Biochemist: The target is an alcohol dehydrogenase-like N-terminal domain-containing protein from Pentapetalae: MAKSPENEHPVKAFGYAAKDTSGHLAPFNFSRRATGEKDVTFKVLYCGICHSDLHSIRNEWGDAMYPQVPGHEIVGVVTEVGSKVTKFKVGDKVGVGTLVGSCGSCDSCKDDFENYCLQFIPTYNSIYHDGTMNYGGYSDIMVADEHFVSSNNGRYH

The starting minibinder is: QRRRRLDPEALAGPGGEPSDEVVAAALSFILEAVDEEDLSVAFDFSDDRVSFRVAGSELDAFLRRVERRPDRPRAVVRVDPDARRQ

Structural biologist: Every structure and binding outcome here is a computed prediction, not a measurement.

Biochemist: The starting binder is our template. Its loop residue R85 has no steady target contact. Does R85S favour binding or disfavour it?

Structural biologist: Neither, the prediction suggests. Serine makes no lasting contact either, so we keep the template.

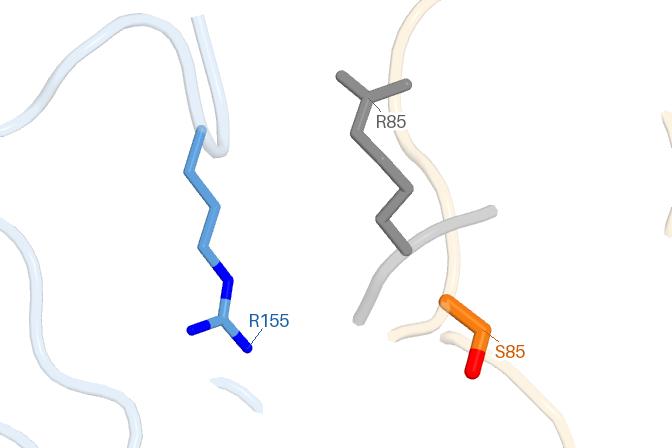
R85S near target R155, with the old side chain gray, the new one orange and target residues blue. In every panel, a dashed line is a polar contact in that particular model; only those that persist from model to model count as bonds in the text.

Biochemist: Binder L31, in helix 2, rests against target I49, D53 and L54, while D44 and S46 touch target Y46. S46 also shares a backbone hydrogen bond with target L45. Would L31E, D44R and S46T strengthen the grip?

Structural biologist: No, the predicted grip weakens, and the binder cannot be placed reliably. Glutamate may suit those greasy neighbours and acidic D53 poorly, but any of the mutations could be responsible.

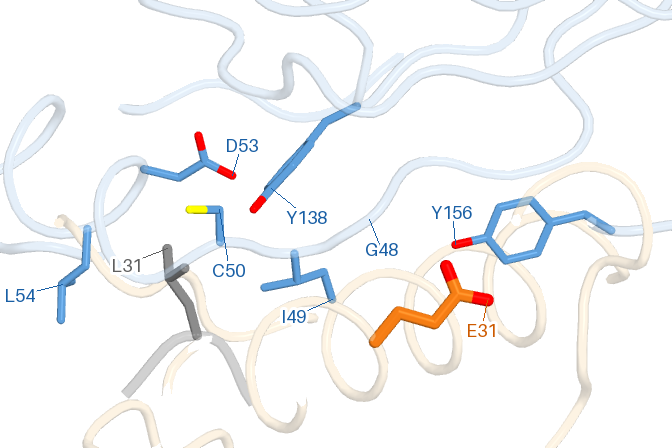
L31E overlaid on the template's pose, near target I49, D53 and L54.

Biochemist: S28, in helix 2, hydrogen-bonds to the backbone of target L25. I claim S28Q binds better. Agree?

Structural biologist: Disagree; it's predicted to be about equal. Glutamine keeps that bond and also reaches the backbone of target G23, but contacts elsewhere come and go, perhaps cancelling any gain. Serine stays.

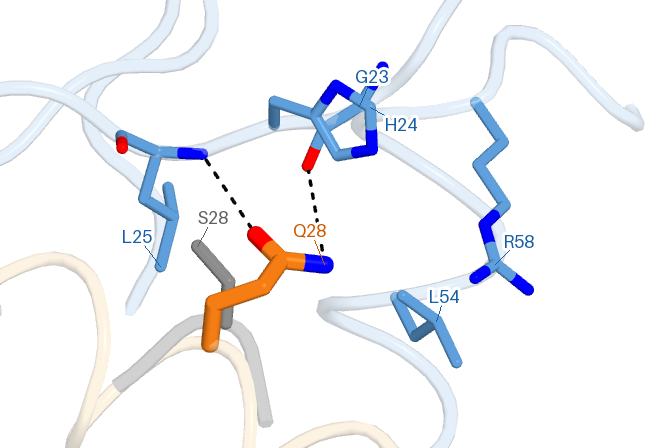
S28Q with target G23, H24 and L25.

Biochemist: Binder D20 touches target F14 and P27, D44 touches target Y46, and F52 touches target I49. Do D20E, D44E and F52I favour binding?

Structural biologist: They disfavour it in the model, leaving the pose uncertain. Charges are conserved, so side-chain shape may matter, though we cannot say at which position.

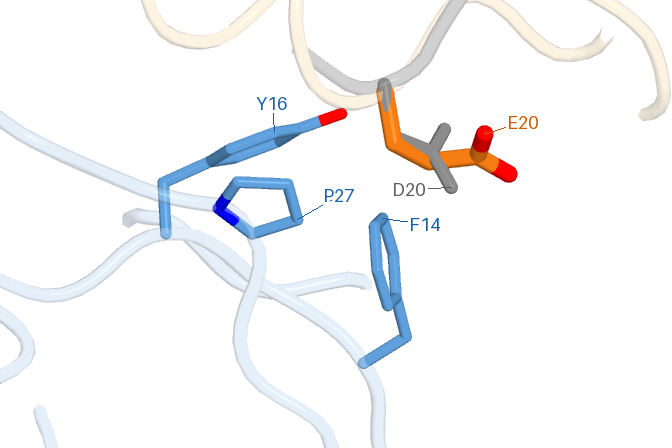
D20E with target F14, Y16 and P27.

Biochemist: Back to L31, against target I49, D53 and L54. Would L31R alone tighten the hold?

Structural biologist: No, predicted binding weakens, with no dependable pose. Both charges have now fared poorly here, arginine on its own, so I infer that target I49 and L54 want a hydrophobic partner.

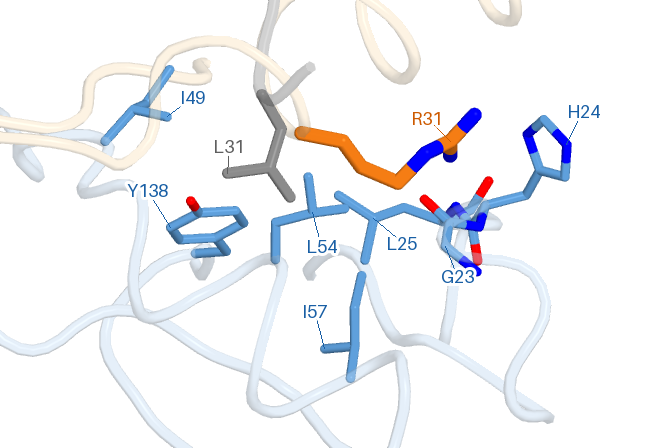
L31R overlaid on the template's pose, near target L25, I49 and L54.

Biochemist: Binder L27 meets target Y16, L25 and Y138. F43 meets target Y16 and I49, F45 meets target V44, L45, Y138 and S139, and both also make backbone hydrogen bonds. F52 touches target I49. Suppose I claim L27Y, F43W, F45M and F52M improve binding?

Structural biologist: I disagree; they're predicted to worsen it, and the placement is unreliable. Larger rings at 27 and 43 might crowd the interface, but neither is tested alone.

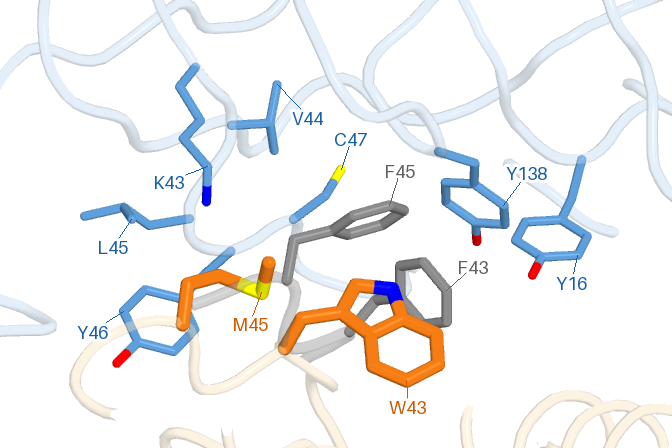
F45M and F43W overlaid on the template's pose, near target Y16, L45 and Y138.

Biochemist: R85 again, with no steady target partner. Does R85Q help or hurt?

Structural biologist: Neither, by prediction. Glutamine finds no partner, and binder F45 loses its side-chain contact with target L45. Position 85 seems fairly indifferent, and the template stands.

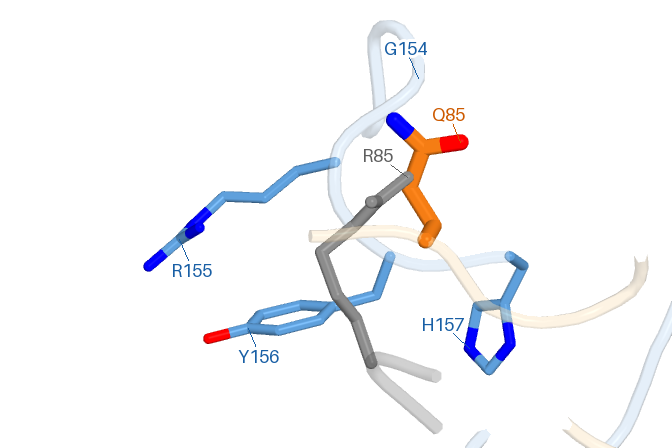
R85Q near target R155 and Y156, with the old binder overlaid on the new pose.

Biochemist: In strand 2, A42 grazes target C47, G48, I49 and Y156, and F43 lies against target Y16 and I49. D44 and R53 touch target Y46, R53 with a hydrogen bond. Would A42S, F43N, D44N and R53F strengthen the grip?

Structural biologist: No, the computed grip is weaker and the pose doubtful. Polar asparagine at 43 plausibly sacrifices hydrophobic packing, although the other mutations may contribute.

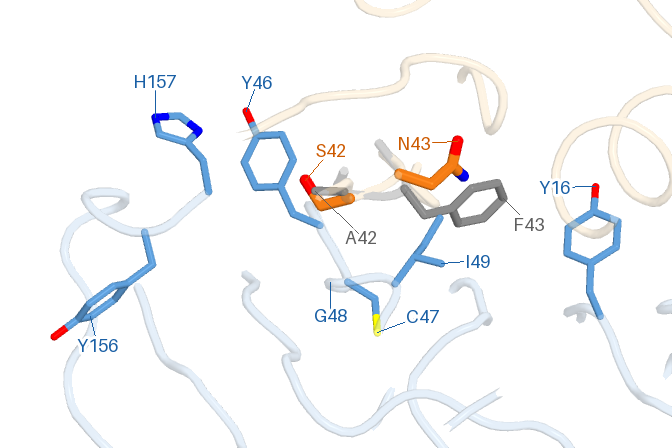
F43N and A42S with target Y16, C47 and I49.

Biochemist: R53, in strand 3, leans on target Y46 and hydrogen-bonds to it. My claim is that R53N binds better.

Structural biologist: Disagree; the prediction is about level. Asparagine only brushes that tyrosine, so the hydrogen bond looks dispensable. We keep arginine.

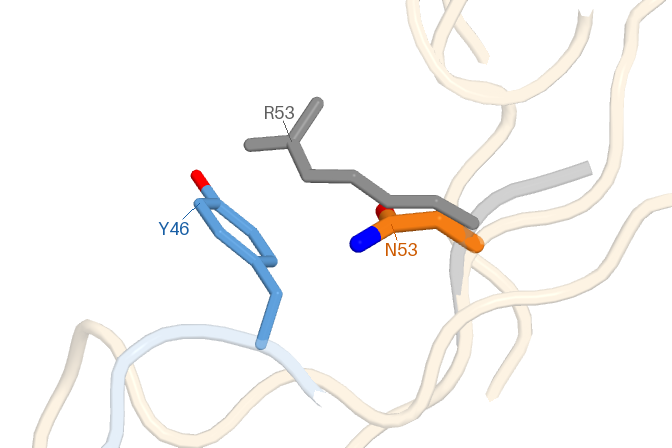
R53N beside target Y46.

Biochemist: Next come D20E, F43H, F45M and F52D. D20 touches target F14 and P27, while the phenylalanines cover target Y16, L45, I49 and Y138. Favourable or unfavourable?

Structural biologist: Unfavourable, as modelled, with no trustworthy pose. Histidine and aspartate bring polarity to a largely hydrophobic surface, a possible cause that this combination cannot isolate.

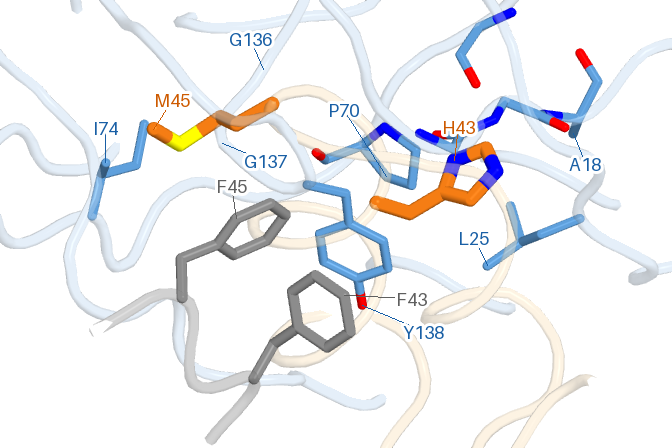
F45M and F43H overlaid on the template's pose, near target Y16, L25 and Y138.

Biochemist: F43 touches target Y16 and I49 and shares a backbone hydrogen bond with target C47. Would F43I alone strengthen the grip?

Structural biologist: Yes, predicted binding strengthens greatly, making this the new template. Isoleucine keeps the backbone bond and the I49 contact, and trades Y16 for target Y138. Binder F45 picks up target Y16 but leaves L45, R3 reaches target Y156, and F52 leaves target I49. Isoleucine is compact, hydrophobic and partial to strands, so it probably fits where the rings and asparagine may not.

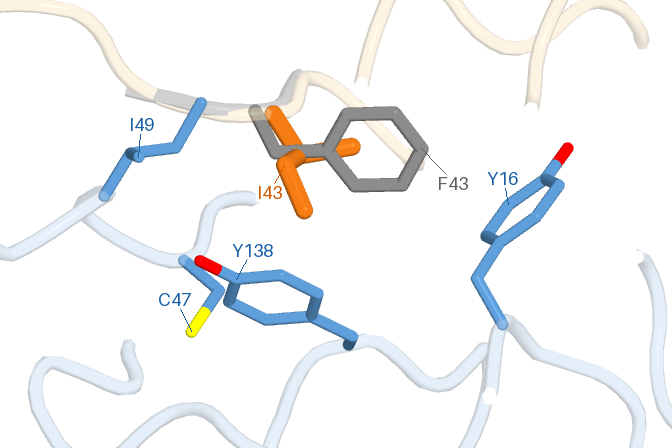
F43I with target Y16, C47, I49 and Y138.

Biochemist: R4, in strand 1, has no steady target contact. I claim R4E beats the new template.

Structural biologist: Disagree; they're predicted to be about equal. Glutamate also goes unpartnered, which may be why reversing the charge matters little. Arginine stays.

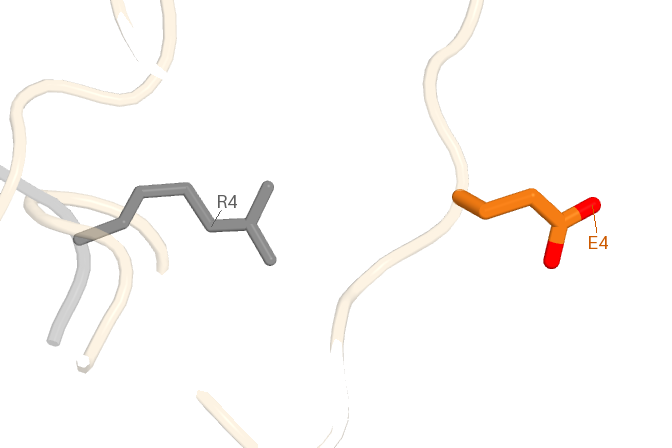
R4E, with the old binder overlaid on the new pose and no target residue close enough to draw.

Biochemist: Do E58Q, F62L, R65A and E67A favour binding or disfavour it? All sit in helix 3, without steady target contacts.

Structural biologist: They favour it in the prediction, and all join the template. The replacements have no steady contacts either, so the interface doesn't explain the gain. They might stabilise the binder's own fold.

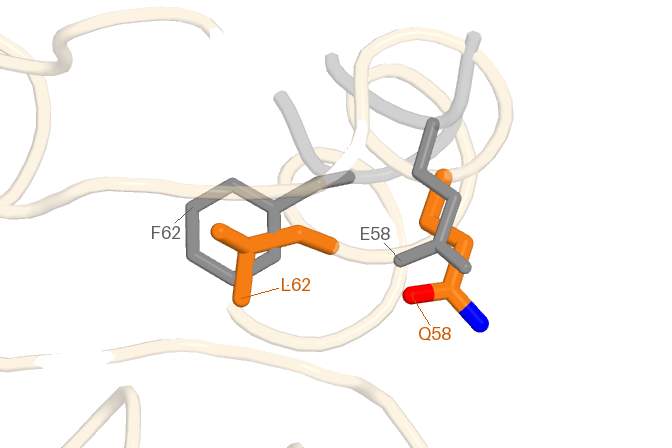
E58Q and F62L, with no target residue close enough to draw.

Biochemist: In helix 2, E21 touches target P27, I30 grazes target I49, and E32 forms a salt bridge with target R58. Would E21Q, I30A and E32K strengthen the grip?

Structural biologist: Yes, the modelled grip strengthens, and all are carried forward. Q21 and A30 keep the old contacts. K32 gives up the salt bridge, instead hydrogen-bonding to target H24 and lying against target L54. Binder F52 regains target I49, while F45 loses target D140. Lysine's new contacts may help, but the credit belongs to the set.

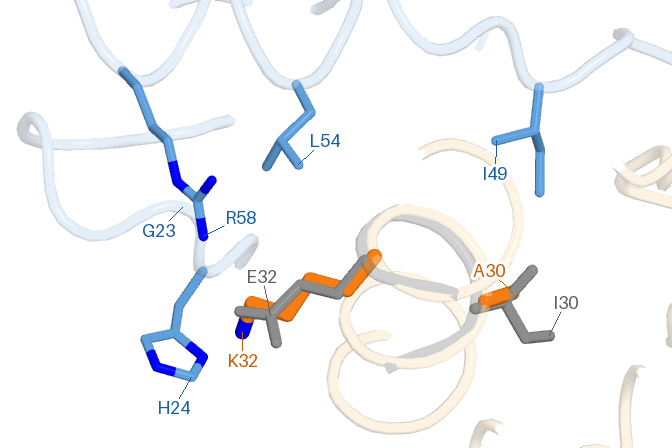
E32K and I30A with target H24, I49, L54 and R58.

Biochemist: Binder R3 touches target Y156, K32 engages target H24 and L54, and F52 touches target I49. I claim R3Y, K32R and F52Y bind better. Agree?

Structural biologist: Disagree; predicted binding is far worse. Y3 still touches Y156, but Y52 has no steady contact, and R32 loses lysine's partners and sits near target R58. Repulsion could contribute, though lysine is positive too, so where the charge lands would have to matter. No single mutation can be blamed.

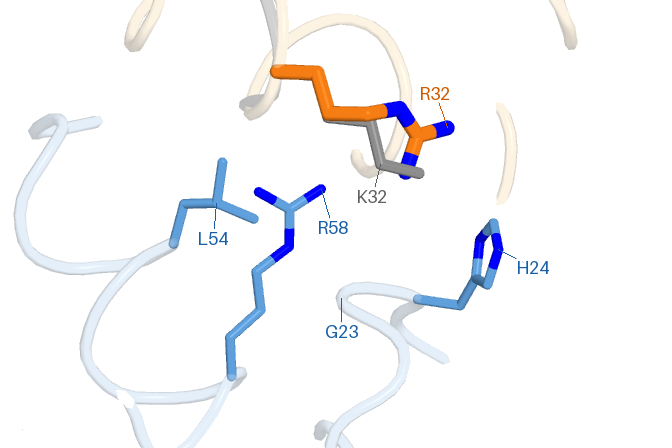
K32R with target H24, L54 and R58.

Biochemist: Which design is best overall?

Structural biologist: The one carrying E21Q, I30A, E32K, F43I, E58Q, F62L, R65A and E67A, predicted to bind far better than the start: QRRRRLDPEALAGPGGEPSDQVVAAALSFALKAVDEEDLSVAIDFSDDRVSFRVAGSQLDALLRAVARRPDRPRAVVRVDPDARRQ

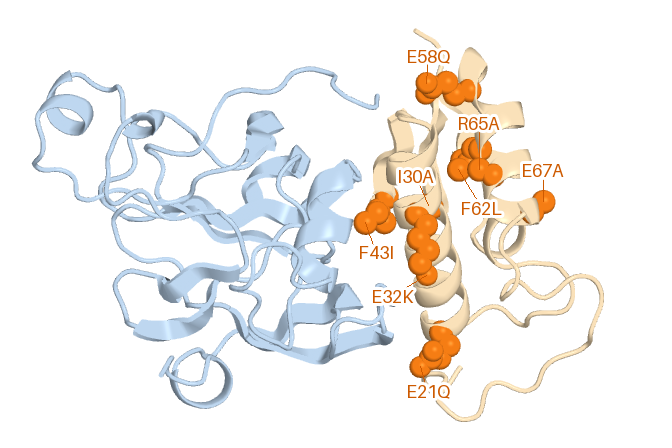
The final complex, with the target pale blue, the binder pale orange and side chains differing from the start as orange spheres.

Biochemist: What does this target want from a binder?

Structural biologist: The predictions favour a hydrophobic helix face, with binder V23, A24, L27, L31 and V34 covering target Y16, L25, I49 and L54. Polar residues border it: binder S28, K32 and D35 hydrogen-bond to target L25, H24 and H55 respectively. Alongside, binder V41, I43, F45 and S46 pair their backbone with the target's stretch from K43 to I49, and I43 and F45 rest against target Y138.

The clearest predicted preferences are isoleucine at binder position 43 and leucine over a charged residue at 31. Positions 4, 28, 53 and 85 tolerate the substitutions tried. More tentatively, since the evidence comes from combinations, the predictions favour keeping F45 and F52 and avoiding bulky or polar residues at 43 and arginine at 32.